The target was a bacterial prephenate dehydratase.

Target sequence: MIIAVAGNKGSFSHQAALMYIAAQDVKDVGLLYVLDSEGVFQALEQDKANLGILPIYNPTGGLVEMTLQAMGKHLFTVESSFDMPVSQCLLTLPTVRQDEIRTVVSHQQALVQCQKYLNVQLSDCQLVEYSDTAKAAEDLAAGKLTSTSAVLAPKLCAQLYGLRVVAENVQDDDRNQTHFLVCTSAS

Starting minibinder sequence: MKRKLSVKEIVDKLNELFSEFEKNPSMETFQKVIDFALENLSKIEDEEIEERLFKFLLAKFRYVSKYIKDGKLDEKDAESAKKEQDEILKLLR

Folding the sequences together gives this model.
């Protein structure tokens, strides 16, 4: 079985796929990482994947427009759907203490979701927008960001990229959940 | 988009567009649903109403997708869509 996910390794979509796999007790599952929801539907139609997992809704951002746009271009079946809690973690290189952090790097939405935490705990830090949370974590680990950088990203990124979890659940609203669709091609 | 539709008008139109899809399943009839949702649902300011509209849409998408897959309709999805519609109407009263 191959599951297509809209996002990089370590993304919330990757975490959602792992959650689905665990809940279904499925064996021998591969993940296909695609750029976005359009790529998920293309992978399904091209038989490169058997299932697609797509974000569709989150109270902070509302309906995921990229997913809706892709849905309007493809025929598909919704096999199931589920909620996954939004959980942002503050991650650093293994040897960096919180008082050494000078920059916090993440996607704009993650920075907004953690604004209270950042204003209270990291008020002296520069905030830097990045294209993607998981990419920020990957690039920190690869030495592409300054060594005193922290990233806001899913906890999965700590394990994947060997980063230290400085703080968990730093998002302002613990009740916030992203709703994911599990889709197949309608062909 | 000419004028901002009320929540009730949005629900009524979505039901109409889904009914058109059920009668003539095609990419064209489904695209009308998607285009309408893209134009109107991002403009909902009430978070609880927006979440209920999302759940209504989700139930309808499941209903439509099972029809495409199996040629049969799932009463459970229809009941879910009706439940969310009823909750929205209660919020508007």
């Amino acid at each position: 079985m191959i599951i297509a996910v809209a996002g990089n390794k370590g993304s919330f979509s990757h975490q959602a796929a792992l959650m689905y796999i665990a809940a279904q007790d499925v064996k021998d599952v591969g993940l296909l990482y695609v750029l976005d929801s359009e790529g998920v539907f293309q992978a399904l139609e091209q038989d490169k994947a058997n299932l697609g997992i797509l974000p569709i809704y989150n109270p902070t951002g509302g309906l995921v427009e990229m997913t809706l746009q892709a849905m309007g271009k493809h025929l598909f079946t919704v096999e199931s759907s589920f909620d996954m809690p939004v959980s942002q973690c503050l991650l650093t290189l293994p040897t960096v203490r919180q008082d050494e952090i000078r920059t916090v790097v993440s996607h704009q939405q993650a920075l907004v979701q953690c604004q209270k935490y950042l204003n209270v705990q990291l008020s002296d830090c520069q905030l830097v927008e990045y294209s993607d949370t998981a990419k920020a974590a990957e690039d920190l680990a690869a030495g592409k960001l300054t060594s005193t950088s922290a990233v806001l990203a899913p906890k999965l990124c700590a394990q994947l990229y060997g980063l230290r979890v400085v703080a968990e659940n730093v998002q302002d609203d613990d009740r916030n959940q992203t709703h994911f669709l599990v889709c197949t091609s309608a062909s | 988009m000419k004028r901002k539709l009320s929540v009730k008008e949005i629900v009524d139109k979505l039901n109409e567009l889904f009914s058109e899809f059920e009668k003539n399943p095609s990419m064209e009839t489904f695209q009308k649903v998607i285009d309408f949702a893209l134009e109107n649902l991002s403009k909902i300011e009430d978070e609880e109403i927006e979440e209920r509209l999302f759940k209504f849409l989700l139930a309808k998408f499941r209903y439509v997708s099972k029809y495409i897959k199996d040629g049969k309709l799932d009463e459970k999805d229809a009941e879910s869509a009706k439940k969310e519609q009823d909750e929205i109407l209660k919020l508007l009263r």

All structures and effects described here came from computation and interface scoring, and none was measured in an experiment.

## Trial 1: L57F

The edit L57F, in the binder's third helix, was predicted to be tolerated, with no real change, and the starting design remained the reference. Leucine had only grazed target L63, and phenylalanine found no lasting partner. Nearby, binder F61 traded target L68 for F76 and V78, while binder S65 lost its contact with target T77 and its hydrogen bond to the V78 backbone. The extra bulk seemed to rearrange the interface without adding to it.

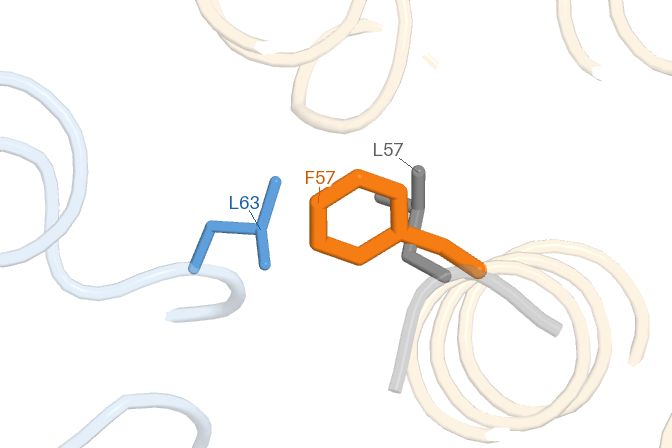
Binder edit L57F beside target L63, with the old side chain in gray, the new one in orange and target residues in blue. Only one of the repeated predictions is pictured each time, with dashes for its possible hydrogen bonds; the text goes by what most predictions agree on, which may be fewer bonds.

## Trial 2: E50Y

E50Y, also in the third helix, gave a far poorer predicted binder than the reference. The glutamate had rested against target Y57. Two tyrosines can stack, but this variant could not be placed on the target with confidence. A rigid ring may have been too bulky for a spot that suited a flexible, charged side chain.

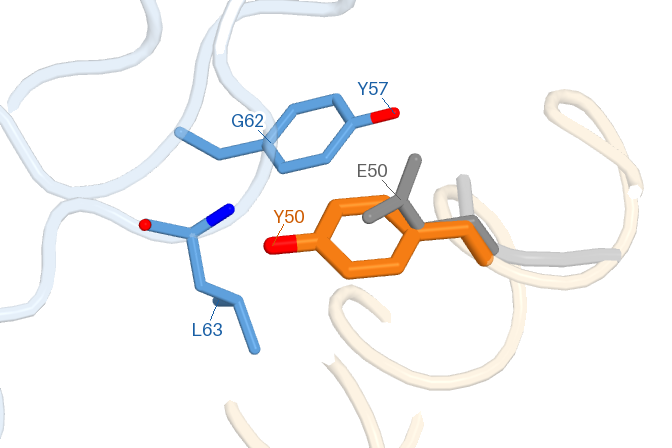
E50Y near target Y57, G62 and L63, with the variant laid onto the earlier design's pose.

## Trial 3: L38R

L38R, in the binder's second helix, was inferior by the score. Leucine had lain against E65, L68 and Q69 on a target helix. Arginine might in principle have paired with E65, but no reliable binding arrangement emerged. Losing the compact hydrophobic contact with L68 probably cost more than the charge could return.

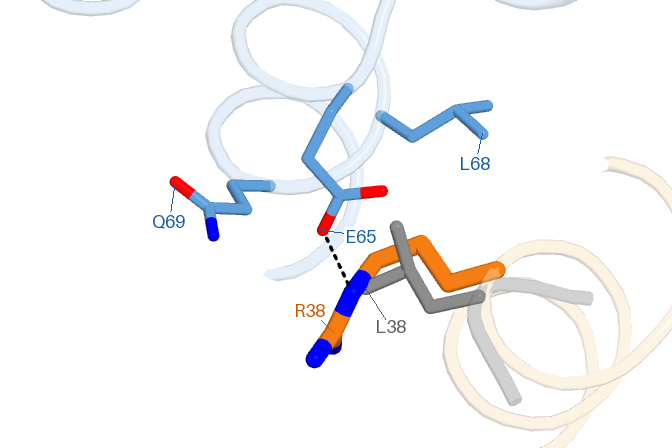
L38R with target E65, L68 and Q69.

## Trial 4: L38Q

With L38Q, the design was far inferior by the score, and its position on the target became uncertain. Glutamine is uncharged and closer to leucine in size, so charge and length alone could not account for both results at this position. Although target E65 and Q69 are polar, the patch around L68 appeared to need a nonpolar partner.

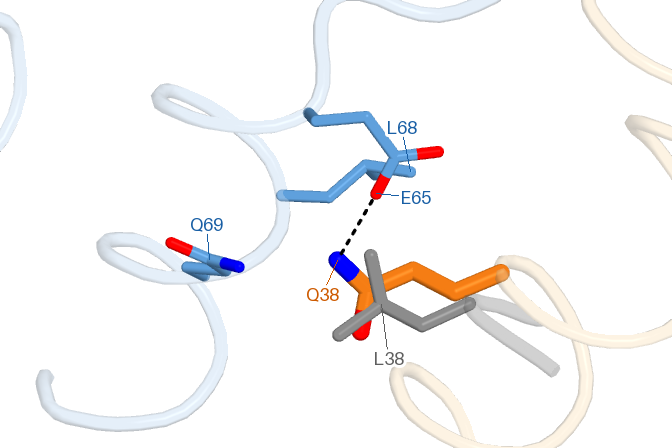
L38Q with target E65, L68 and Q69.

## Trial 5: L38F and E50I

Together, L38F and E50I were predicted to be severely damaging. They replaced the leucine on target E65, L68 and Q69 and the glutamate on target Y57, leaving no dependable model of the complex. Phenylalanine kept position 38 hydrophobic but changed its shape, while isoleucine removed a charge and added branching near the backbone. Either edit, or both, could have been responsible.

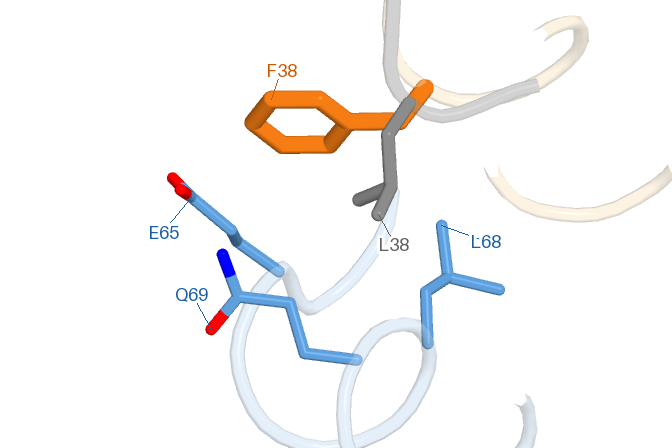
L38F, from the pair L38F and E50I, with target E65, L68 and Q69.

## Trial 6: L38E and E50I

Pairing L38E with E50I produced a much poorer predicted binder, again without a trustworthy placement. A glutamate at binder position 38 would have faced hydrophobic L68 and the like charge of E65 on the target, an unfavorable setting on both counts. E50I was never tried alone, however, so its share of the loss remained unknown.

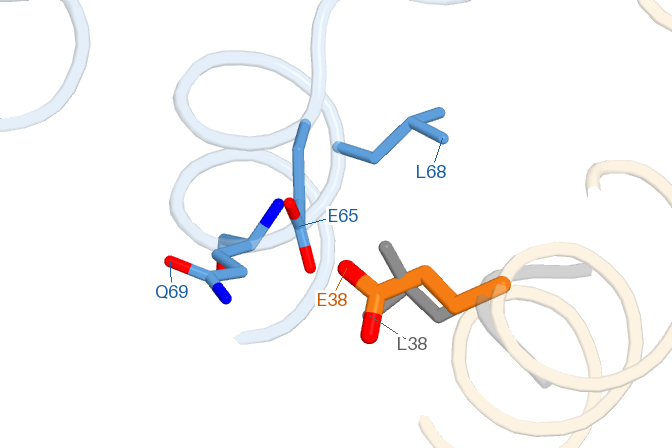
L38E, from the pair L38E and E50I, with target E65, L68 and Q69.

## Trial 7: R62M

R62M, in the third helix, was superior by the score and became the reference. Arginine had touched V78 and hydrogen-bonded to S81, both on a target strand. Methionine kept the V78 contact and gave up the hydrogen bond. Elsewhere, binder F61 reached target I56, and binder I34 lost touch with target G72. A flexible nonpolar chain plausibly suited the valine better, since it could cover it without bringing a charge into the interface.

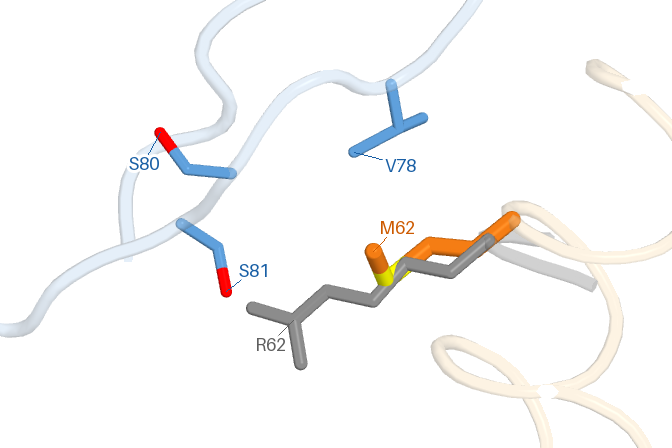
R62M with target V78, S80 and S81.

## Trial 8: Q31D

The second-helix edit Q31D was predicted to be highly damaging. In the reference, the glutamine only brushed target G72 and K73, yet with aspartate the complex could no longer be modelled confidently. That faint contact did not explain so large a loss. Aspartate favors helices less than glutamine does, and its charge may have sat badly near the backbone exposed at G72.

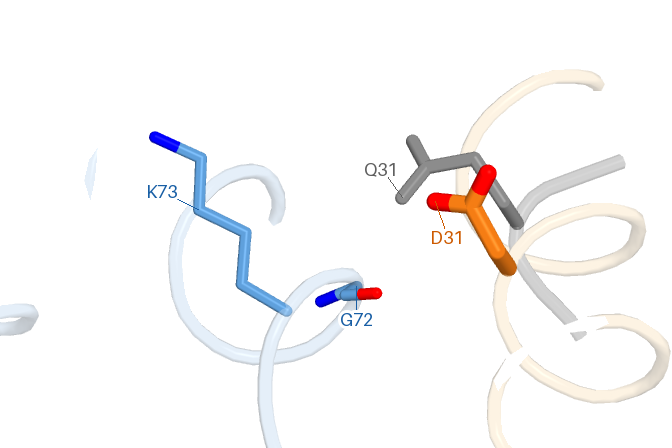
Q31D with target G72 and K73.

## Trial 9: F54W

F54W made the design a far poorer predicted binder. This third-helix phenylalanine had nestled among target I56, Y57, L63 and H179, a largely hydrophobic and aromatic group of strand residues. Tryptophan preserved the aromatic character, but no convincing complex was found. The site probably fitted phenylalanine too closely to accept the larger double ring.

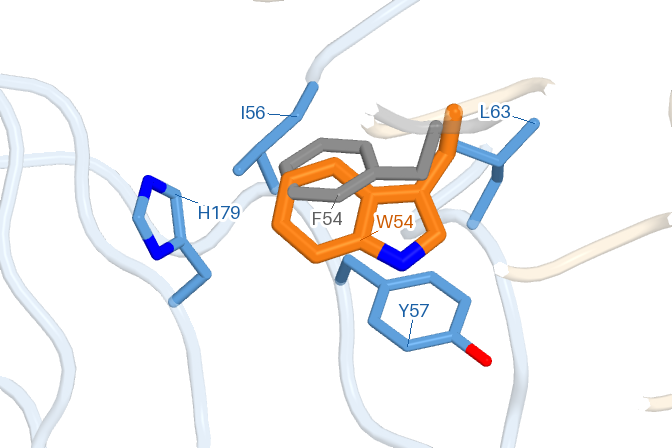
F54W among target I56, Y57, L63 and H179.

## Trial 10: F54H and F61L

The combination of F54H and F61L was far inferior by the score and had no well-defined placement. Histidine offered a smaller, more polar ring to the site formed by target I56, Y57, L63 and H179. Leucine shrank the side chain that, two turns along the same helix, had covered target I56 and M71. Both edits likely thinned the hydrophobic center of the interface, though their effects could not be separated.

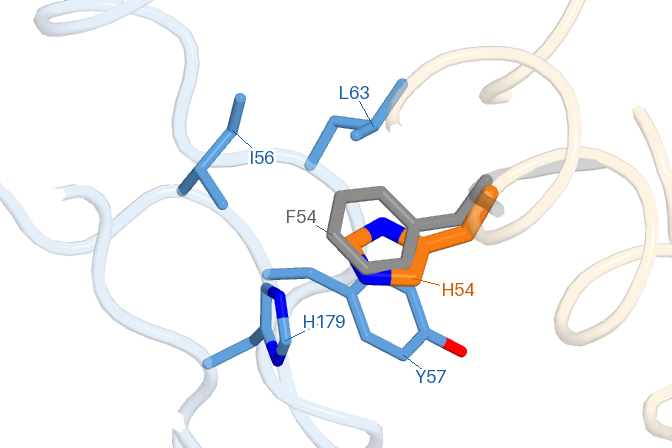
F54H, from the pair F54H and F61L, among target I56, Y57, L63 and H179.

## Trial 11: L58F

L58F was predicted to be strongly damaging. The leucine, one turn beyond binder F54, had leaned on target H179. With phenylalanine there, the binder had no reliable position on the target. As at position 54, a larger hydrophobic residue did not help, which suggested little spare room against these target strands.

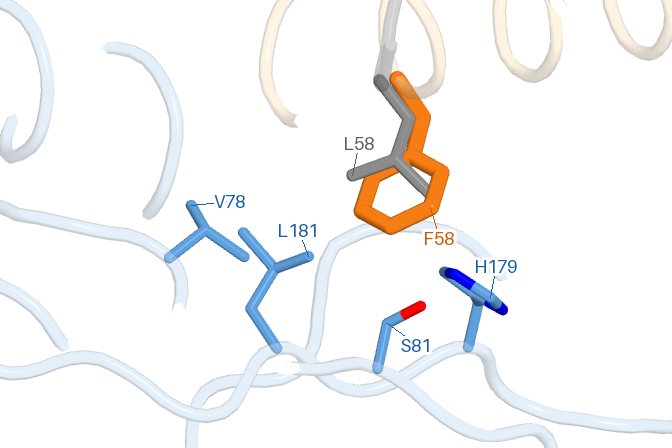
L58F with target V78, S81, H179 and L181.

## Trial 12: M27W

The design carrying M27W was much inferior by the score. Methionine, early in the second helix, had lain across target K73, H74 and L75, where a helix gives way to a loop. The tryptophan variant could not be positioned with any certainty. Its broad, stiff ring may have been unable to follow a surface to which methionine could adapt.

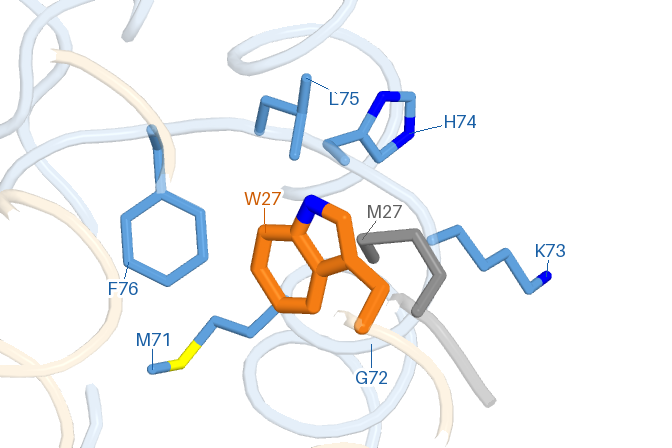
M27W near target M71 through F76, with the variant laid onto the earlier design's pose.

## Trial 13: M27Q

M27Q yielded a better predicted binder and was carried forward as the reference. Glutamine let go of target H74 and L75 but stayed against K73 and hydrogen-bonded to its backbone. Binder F30 also gained contact with target M71, binder I34 with G72, and binder S65 with V78. Backbone carbonyls at the end of a helix often lack partners, so a slender side chain with a polar tip plausibly suited this edge better than methionine or tryptophan.

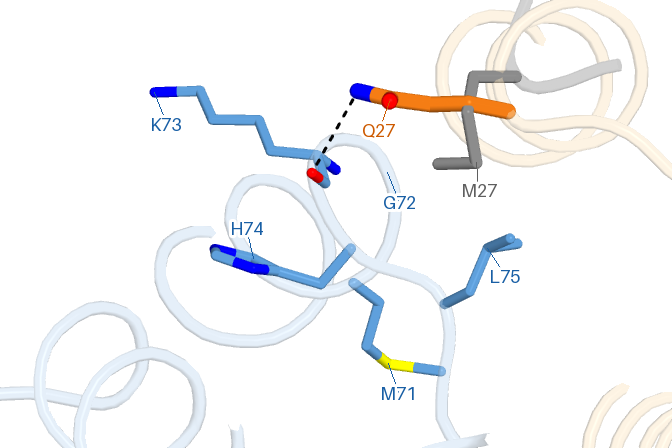
M27Q with target M71, G72, K73, H74 and L75.

## Trial 14: Q31A and S65T

Q31A and S65T were jointly predicted to be advantageous, and both entered the reference. Alanine only skimmed target G72, where glutamine had by then made firmer contact. Threonine, in the third helix, kept serine's contact with target T77 and its hydrogen bond to the V78 backbone, though not its packing against V78. Binder F21, L58 and M62 gained contacts with target L75, S81 and S80, respectively, while binder F61 lost I56. A small, helix-friendly alanine and threonine's added methyl group may have helped the binder settle, but neither edit could be credited alone.

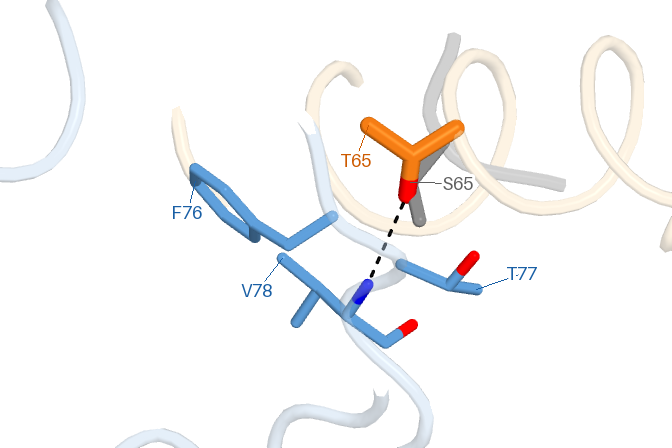
S65T, from the pair Q31A and S65T, with target F76, T77 and V78.

## Trial 15: I34A

I34A was inferior by the score. Isoleucine, in the second helix, had covered L68, M71 and G72 on the target helix, whereas alanine scarcely reached L68 and G72 and missed M71. A hydrogen bond that the reference had between binder E50 and target Y57 also disappeared. Shortening this side chain probably left a hydrophobic hollow underfilled.

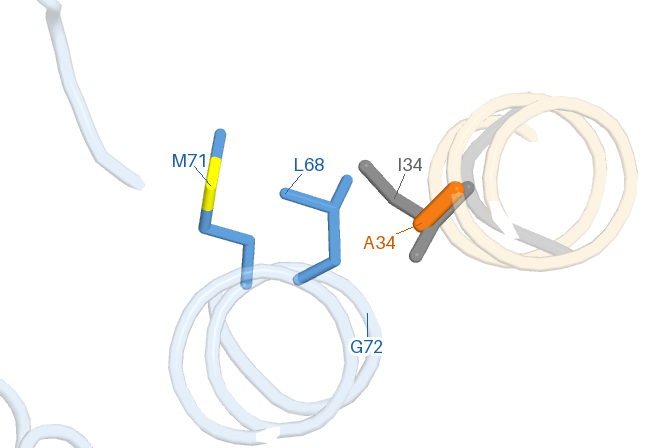
I34A with target L68, M71 and G72.

## Trial 16: S26L

S26L, in the loop before the binder's second helix, was predicted to be essentially neutral, so the reference was kept. Serine had been only in marginal contact with target L75, and leucine did no more. The position apparently lay too far out on the rim for added hydrophobic surface to matter.

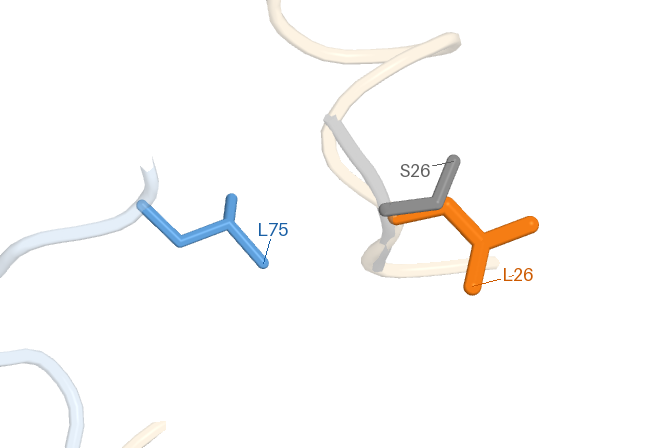
S26L beside target L75.

## Trial 17: K66L

K66L gave a far poorer predicted binder. This third-helix lysine had lain against target E79 and hydrogen-bonded to its backbone, while leucine made no persistent contact. Binder M62 also lost target S80, and the hydrogen bonds from binder E50 to target Y57 and from binder K69 to target T184 vanished. Lysine's reach and positively charged tip seemed important beside this acidic strand residue, and leucine could supply neither.

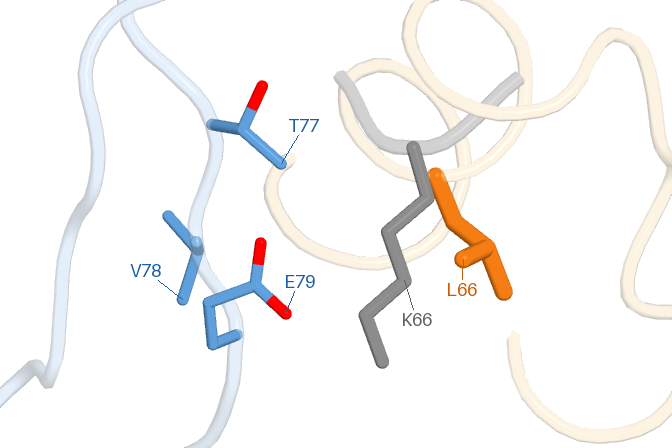
K66L with target T77, V78 and E79.

## Trial 18: K2N, Q27T and F30V

The edits K2N, Q27T and F30V together were superior by the score and formed the new reference. Binder position 2, in a loop, had no stable target contact before or after. Threonine at position 27 touched target H74 as well as K73, and valine at position 30 kept target F76 while exchanging M71 for G72. Binder F61 and T65 both gained contact with target F76, although the E50 and K69 hydrogen bonds to target Y57 and T184 were lost. Smaller side chains may have let the binder close in around F76, but no edit was isolated.

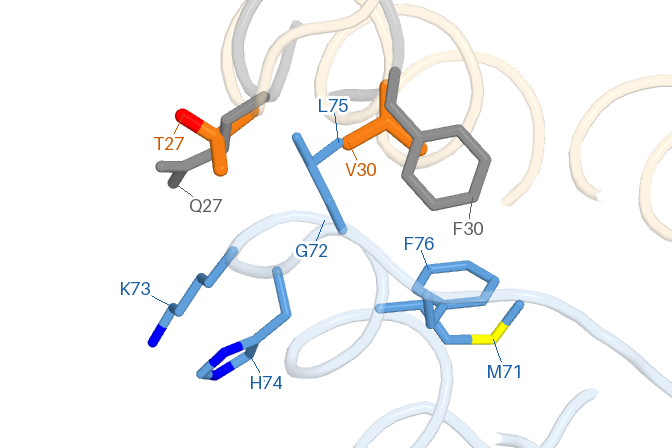
Q27T and F30V with target M71 through F76.

## What the target wants from a binder

The design from trial 18 was the best overall. It carried K2N, M27T, F30V, Q31A, R62M and S65T, and was a far better predicted binder than the starting design, with a confidently modelled interface.

Final sequence: MNRKLSVKEIVDKLNELFSEFEKNPSTETVAKVIDFALENLSKIEDEEIEERLFKFLLAKFMYVTKYIKDGKLDEKDAESAKKEQDEILKLLR

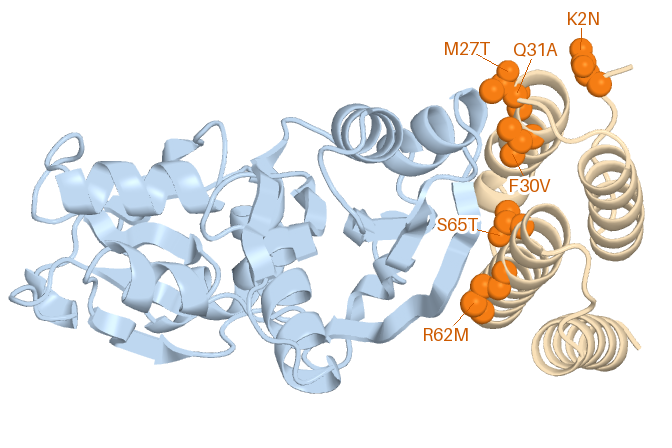
The whole final complex, with the target in pale blue, the binder in pale orange and side chains that differ from the start as orange spheres.

The predictions favored a closely fitted hydrophobic center. On the binder's second helix, I34 and L38 covered the target helix around L68, where medium-sized aliphatic side chains did best. On the third, F54 met target I56, Y57 and H179, L58 met S81, and F61 met M71 and F76. Methionine was preferred to arginine at position 62, against target V78.

Around that center, the predictions favored modest side chains and well-placed polar groups. Binder position 27 took glutamine or threonine near target K73. V30 and A31 sat by target G72, and T65 hydrogen-bonded to the target V78 backbone, although these three were only tested alongside other edits. Binder K66 and K69 engaged target E79 through a backbone hydrogen bond and a salt bridge, respectively, and glutamate remained the choice at position 50, beside target Y57.

The changes to avoid, by these predictions, were bulkier aromatic residues at binder positions 27, 50, 54 and 58, polar or charged residues at 38, aspartate at 31, alanine at 34 and leucine in place of K66. Extra hydrophobic bulk at the peripheral positions 26 and 57 brought no predicted gain.